# Designing a minibinder for LmbU

Target, LmbU from Micromonospora (possibly a single domain): MSFEHWERTGAQLSGIVDSSSWCLGDWLVYGKEQYADRYRHVVQAVGLDYQTLRNYAWVAGRFPLARRRSGLSFQHHAEVAAMSPDEQDRWLDEAETQIWSVKQLRAAIKATRSDRTTETIRTALMPRIPIPDRRLTRWRQAAHQSSVELDQWIVSTLDRAAAETLDKTTHDETE

Starting binder, 70 residues: SWEEEFIKLMKSGDEEELEKLIERRLEEKMEKLKEAIKNGASEEIIDKLIKIIRILTIMLKLLYKFRNSQ

Predicted starting complex, target first:
Amino acid sequence: MSFEHWERTGAQLSGIVDSSSWCLGDWLVYGKEQYADRYRHVVQAVGLDYQTLRNYAWVAGRFPLARRRSGLSFQHHAEVAAMSPDEQDRWLDEAETQIWSVKQLRAAIKATRSDRTTETIRTALMPRIPIPDRRLTRWRQAAHQSSVELDQWIVSTLDRAAAETLDKTTHDETE
Amino acid sequence: SWEEEFIKLMKSGDEEELEKLIERRLEEKMEKLKEAIKNGASEEIIDKLIKIIRILTIMLKLLYKFRNSQ
């Protein structure tokens, strides 16, 4: 199998996973609206993973067809389904612009929620930067020696470098 | 497309045709899964086929329960 064939097959299958997820969600929402008394009884009797069924129905109910982003997966939408429509659109716009994976979107949301600070630091993910394996290994070793996670080591290192640069500029102005 | 036909049948309430539509796709994906395993397809391709099959199976279980609850 050629790489191009493999890549195309994977993309097609991912599209089918997403469209099937939307179809299941839409079907559950439709059943809830059309057969309310029977719907609840049937869903409870099926005995499936409750969180799985709830997630499909809930996500589909939160996103009218016109607000679904064809360039993002069902799970991207699931990550923001609890938010207001304006917040949903803001996060999905950013995910489209930055070409975020679901994991990257989730991390960005988590960072904002953890800070929640009133000064809410506008959070952006770093661009995807290809790093040679050798260099990344060295960074992992440095983080390990400092007893911090790689992500935290990278951020603190960049913060330190930025502070030095900005302090140098400020000191030059006063001198 | 399969998705357009699914929504159409769902809204029309034609449960028998909806069941046939889902069953045909499930059989197709099951056969593709068998071939993928036999031919040593990547774990990624196999996992995606399994996800599709799981969703179709859930749909059939729900449809079956709706029919039996009438």

The site is mostly helical. The binder's third helix runs past target L13, V17, L24 and V46, its first helix meets target C23, W27 and Y30, and the loop before the third helix reaches target W6.

Every structure and effect here is predicted, and none is measured. Each candidate is compared with the baseline, the best design so far. Residues are the binder's unless marked as the target's.

## 1. K51R and K61L

Problem: What do K51R and K61L do in the third helix?

Solution: The pair is predicted to be neutral. R51 rests on target V17 as lysine did, and L61 packs against target V46, which K61 only grazed. The baseline stays.

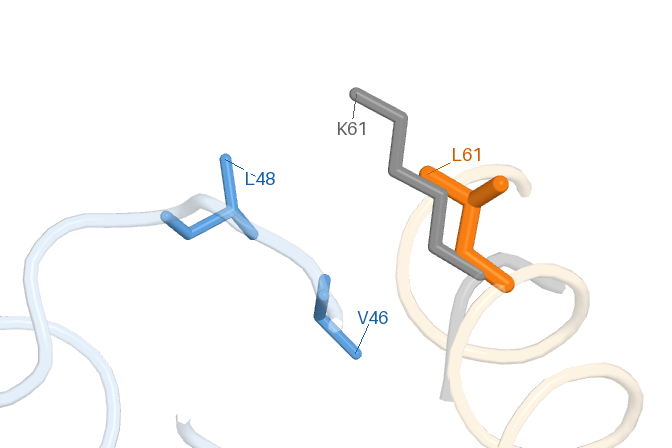
K61L near target V46 and L48, with the old side chain gray, the new one orange and target residues blue. Each close-up shows one of several predicted models, with close polar atoms joined by dashes; some don't hold up in repeat predictions, and the text doesn't count them.

## 2. S42M and L63M

Problem: How do S42M in the loop and L63M in the third helix fare?

Solution: The modelled interface is about as good as before. M42 trades serine's hydrogen bond to target W6 for packing, while M63 keeps leucine's contact with target W27. Neither is kept.

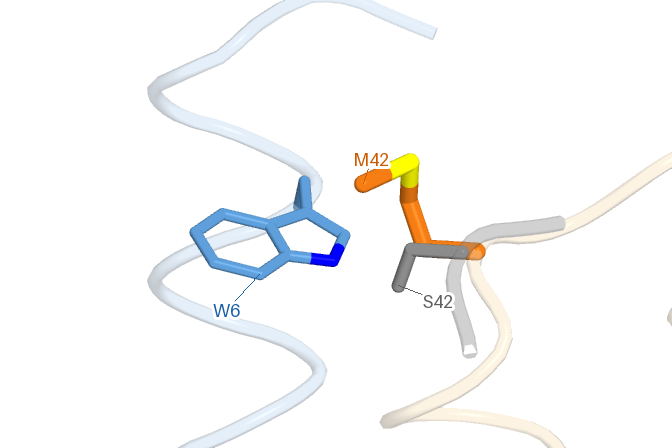
S42M beside target W6.

## 3. F6W and L49I

Problem: What follows from F6W in the first helix and L49I in the third?

Solution: Binding is far less likely, by the model, and no reliable pose emerges. F6 lay against target C23 and W27, and L49 against target L13. A larger ring or a shifted branch may fit poorly. Both are discarded.

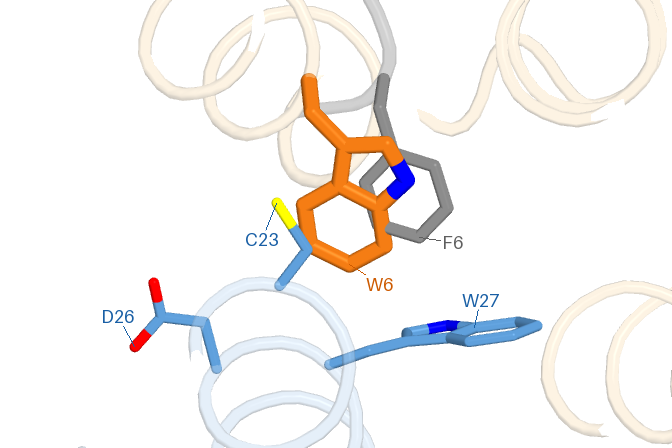
F6W with target C23, D26 and W27.

## 4. K11F and I22V

Problem: Do K11F in the first helix and I22V in the second matter?

Solution: The predicted effect is negligible. F11 still leans on target Y30, though the backbone hydrogen bond is lost. Position 22 makes no lasting target contact either way. The baseline stands.

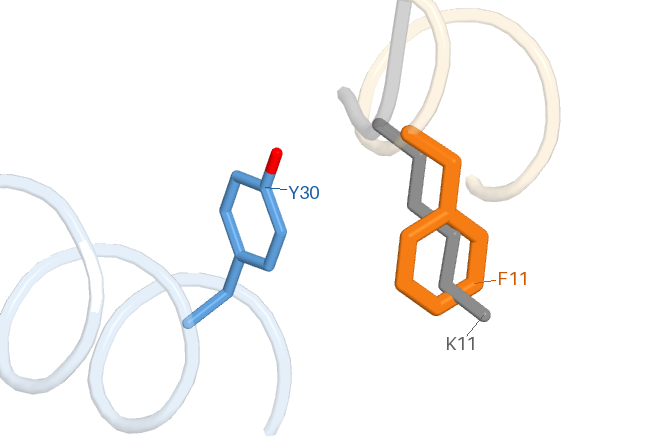
K11F beside target Y30.

## 5. E44Y and I58M

Problem: What happens with E44Y and I58M, both in the third helix?

Solution: Together they are predicted to be neutral. E44 hardly reached target W6, whereas Y44 packs on target W6 and G10 and hydrogen-bonds to target S14. M58 leaves target L24 for target L53 and Y56, and K48 loses its bond to the target G10 backbone. Gains and losses may cancel, and neither replacement is kept.

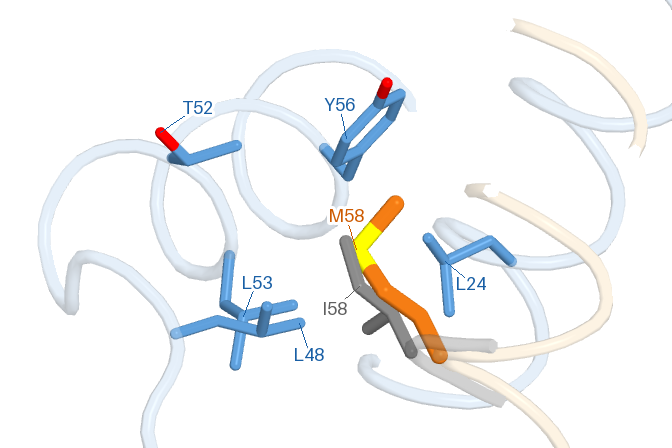
I58M among target L24, L48, T52, L53 and Y56.

## 6. K48L and K61I

Problem: How does the third helix respond to K48L and K61I?

Solution: This candidate is expected to be a stronger binder. L48 gives up lysine's hydrogen bonds to target G10 and S14 and packs on target G10 and L13. Leucine plausibly suits this nonpolar patch, since a covered charge is costly. I61, like K61, only brushes target V46. Their shares cannot be separated, and both enter the baseline.

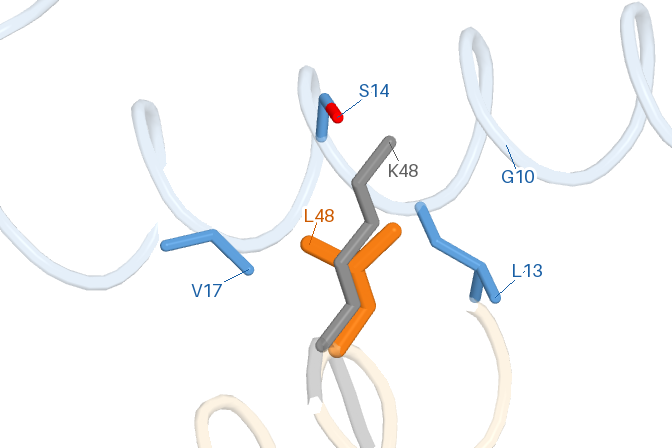
K48L with target G10, L13, S14 and V17.

## 7. M59E and L62R

Problem: What comes of M59E and L62R in the third helix?

Solution: The predicted effect is strongly negative, with no dependable pose. M59 packed on target C23, L24 and W27, and L62 on target W27 and V46. Charges probably cannot shed their water cheaply against so hydrophobic a surface. Both are dropped.

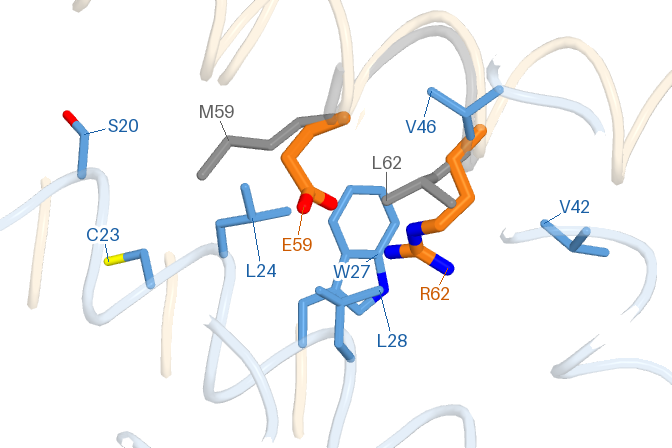
M59E and L62R laid onto the earlier pose, near target C23, L24, W27 and V46.

## 8. E44Y and K65A

Problem: What does E44Y do alongside K65A, at the far end of the same helix?

Solution: The modelled interface improves. Y44 keeps glutamate's contact with target W6 and adds a hydrogen bond to target S14. K65 lay on target A45, while the small A65 just skims target V42 and V46. Since E44Y was part of a neutral pair earlier, the gain may depend on K65A or the changed baseline. Both carry forward.

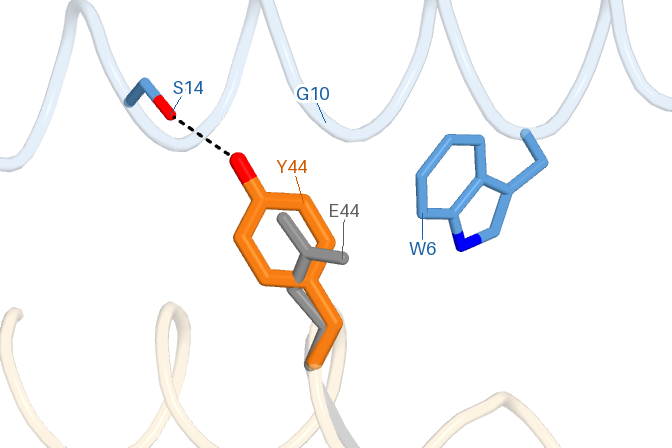
E44Y with target W6, G10 and S14.

## 9. K32R and S42P

Problem: What is the effect of K32R in the second helix and S42P in the loop?

Solution: The pair is predicted to be beneficial. R32 hydrogen-bonds to target Q12, where lysine had no stable contact. P42 replaces serine's hydrogen bond with packing on target W6 and may stiffen the loop. A41 also settles on target W6, and Y44 now bonds to that residue's backbone instead of target S14. This becomes the baseline.

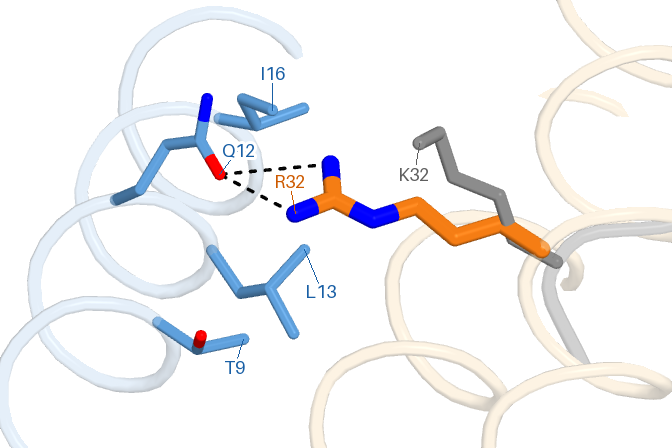
K32R near target T9, Q12, L13 and I16.

## 10. M10F and E15L

Problem: How do M10F in the first helix and E15L in the second perform?

Solution: A weaker binder is expected. F10 adds target D26 to methionine's contacts with target W27 and Y30, while L15 loses glutamate's faint touch on target Y35. These contacts do not clearly explain the decline. Neither is retained.

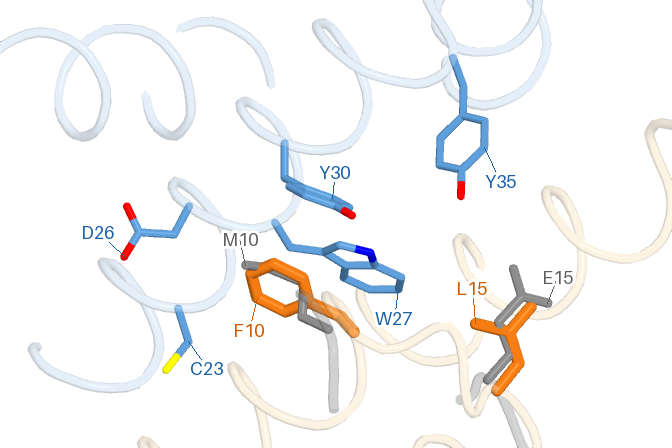
M10F and E15L near target D26, W27, Y30 and Y35.

## 11. F6Y and P42Y

Problem: What about tyrosines in the first helix and loop, F6Y and P42Y?

Solution: This candidate is much less likely to bind, by the model, which finds no trustworthy pose. F6 packed on target C23 and W27, and P42 on target W6. The added hydroxyl at position 6 may be unwelcome, though either replacement could be responsible. The baseline holds.

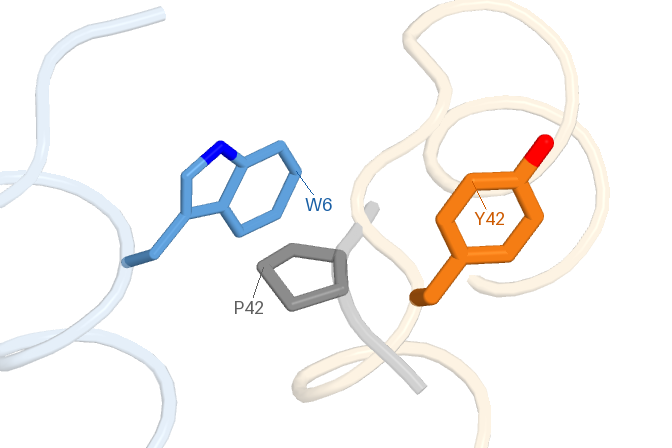
P42Y laid onto the earlier pose, beside target W6.

## 12. F6W and A41L

Problem: How does F6W fare with A41L in the loop?

Solution: The modelled interface deteriorates sharply. The tryptophan still touches target C23 and W27, but M59 loses target W27. L41 meets target M1, where alanine met target W6. All three candidates that enlarge F6 fall steeply, suggesting limited room, although none changes it alone. Both replacements are rejected.

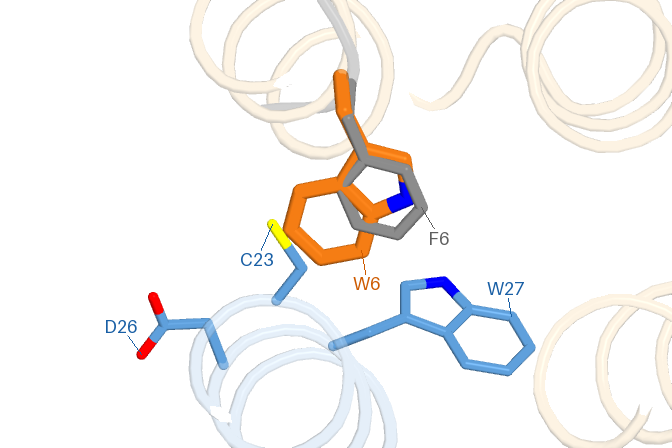
F6W with target C23, D26 and W27.

## 13. E15F and K29I

Problem: What do E15F and K29I do in the second helix?

Solution: Their predicted effect is positive. E15 scarcely reached target Y35, whereas F15 packs on target W27 and Y30, plausibly a good match of aromatic rings. I29 only grazes target I16, on which lysine packed. Elsewhere, N39 gains target W6 and L62 gains target L28. Both replacements join the baseline.

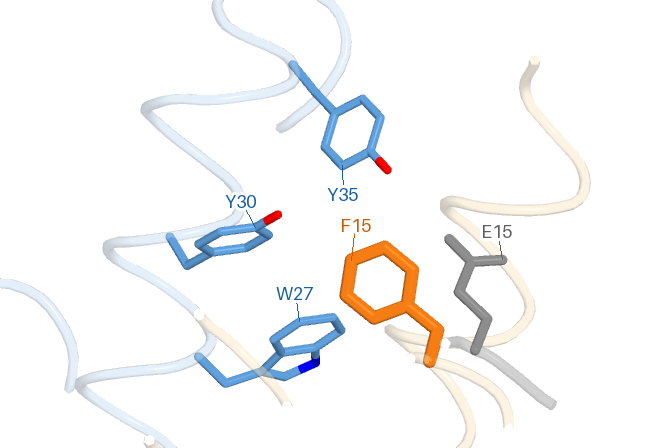
E15F with target W27, Y30 and Y35.

## 14. P42E and I55Y

Problem: What results from P42E in the loop and I55Y in the third helix?

Solution: The pair is predicted to be highly deleterious. E42 still touches target W6, but N39, A41 and Y44 lose their contacts with it. Y55 keeps target S20 and hydrogen-bonds to target Y56, but abandons isoleucine's packing on target L24. Charge in the loop or bulk in the helix may unsettle the fit. Neither is adopted.

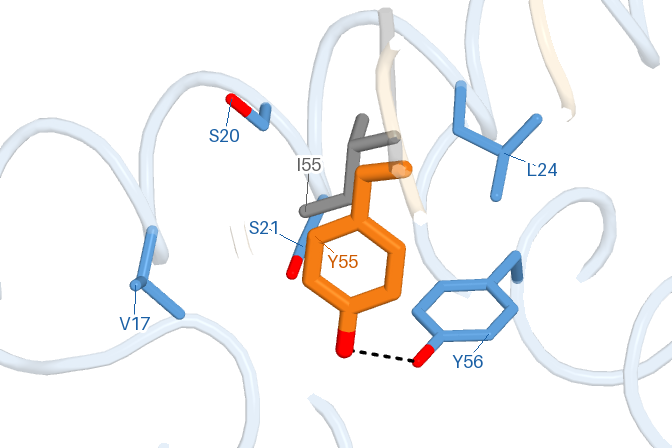
I55Y among target V17, S20, S21, L24 and Y56.

## 15. L48Y and L49K

Problem: What happens with the third-helix neighbours L48Y and L49K?

Solution: A far weaker binder is expected. Y48 adds target S14 to leucine's contacts with target G10 and L13, and K49 stays on target L13, now bringing a charge to a hydrophobic partner. R32 loses its bond to target Q12, and N39 loses target W6. Crowding or buried charge could explain the drop. The baseline is unchanged.

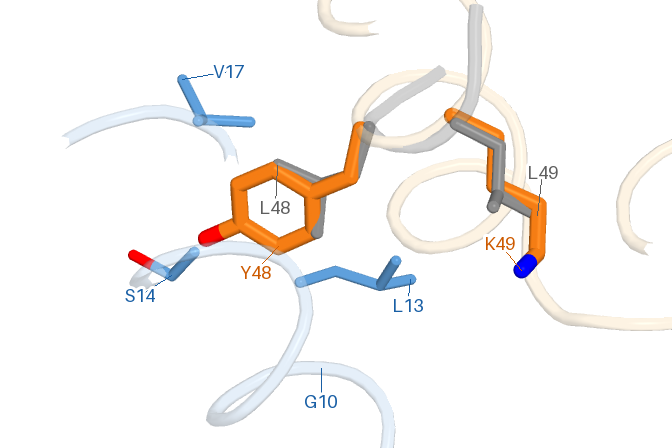
L48Y and L49K near target G10, L13, S14 and V17.

## 16. F15L and P42Y

Problem: How do F15L in the second helix and P42Y in the loop combine?

Solution: The predicted effect is roughly nil. L15 gives up target W27 and Y30 and just brushes target Y35, while Y42 keeps target W6 and adds target F3. One may offset the other. That Y42 is tolerated here points toward F6Y as the trouble in candidate 11. The baseline remains.

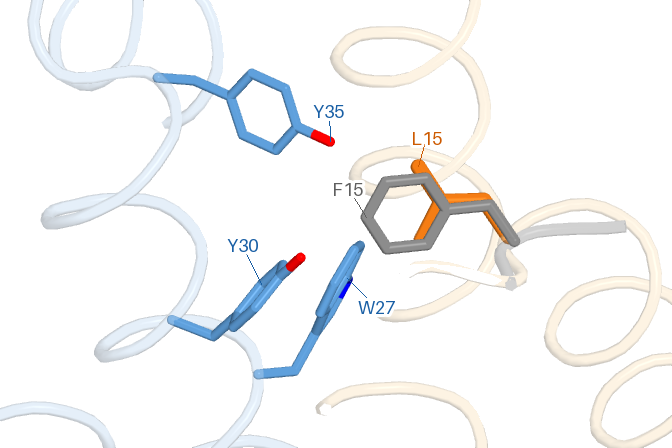
F15L with target W27, Y30 and Y35.

## 17. I58P and F66L

Problem: What do I58P and F66L do to the third helix?

Solution: Binding is about as likely as before, by the model. P58 keeps target L48 and swaps target L24 for target L53, with no evident penalty despite proline's tendency to break helices. L66 loses target G31 but retains target W27, Y35, Y39 and V42. Neither is carried forward.

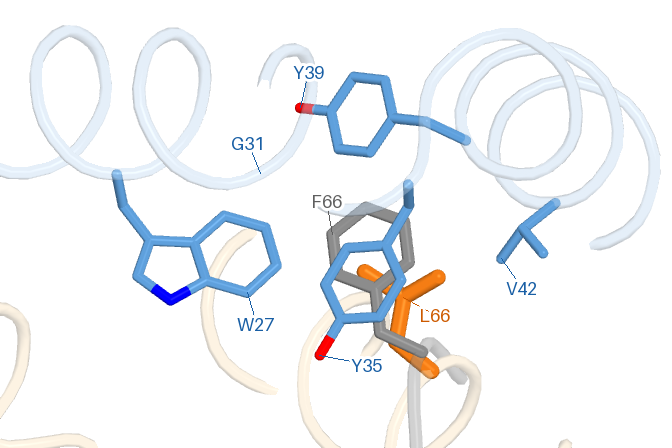
F66L among target W27, G31, Y35, Y39 and V42.

## What LmbU asks of a binder

The best design is candidate 13, carrying E15F, K29I, K32R, S42P, E44Y, K48L, K61I and K65A. It is predicted to be a much stronger binder than the start, with a confidently modelled interface.

Final sequence: SWEEEFIKLMKSGDFEELEKLIERRLEEIMERLKEAIKNGAPEYIIDLLIKIIRILTIMLILLYAFRNSQ

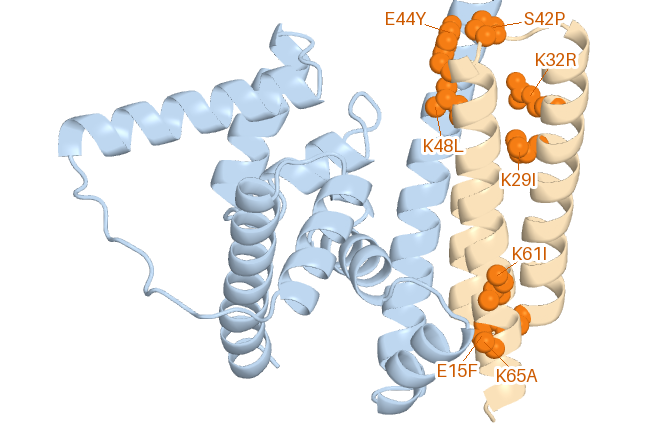
The final complex, with the target pale blue, the binder pale orange and side chains that differ from the start as orange spheres.

The predictions favor a long nonpolar face on the third helix. I45, L48, L49 and I52 cover target L13, while I55, I58 and M59 cover target L24. F6, M10, F15, L18, L62, L63 and F66 surround target W27. Phenylalanine is the preferred residue at position 6, while leucine appears tolerable at 15 and 66.

At the edges, the predictions favor uncharged packing on target W6 from A41 and P42. Hydrogen bonds belong there too: E3 to target S19, R32 to target Q12, Y44 to the target W6 backbone and S69, through a backbone bond, to target R38.

Because replacements come in pairs, individual blame is uncertain. Still, the predictions argue against larger rings at position 6, tyrosine at 48 or 55, and charges at 42, 49, 59 or 62. An extra contact or hydrogen bond does not by itself make a better predicted binder.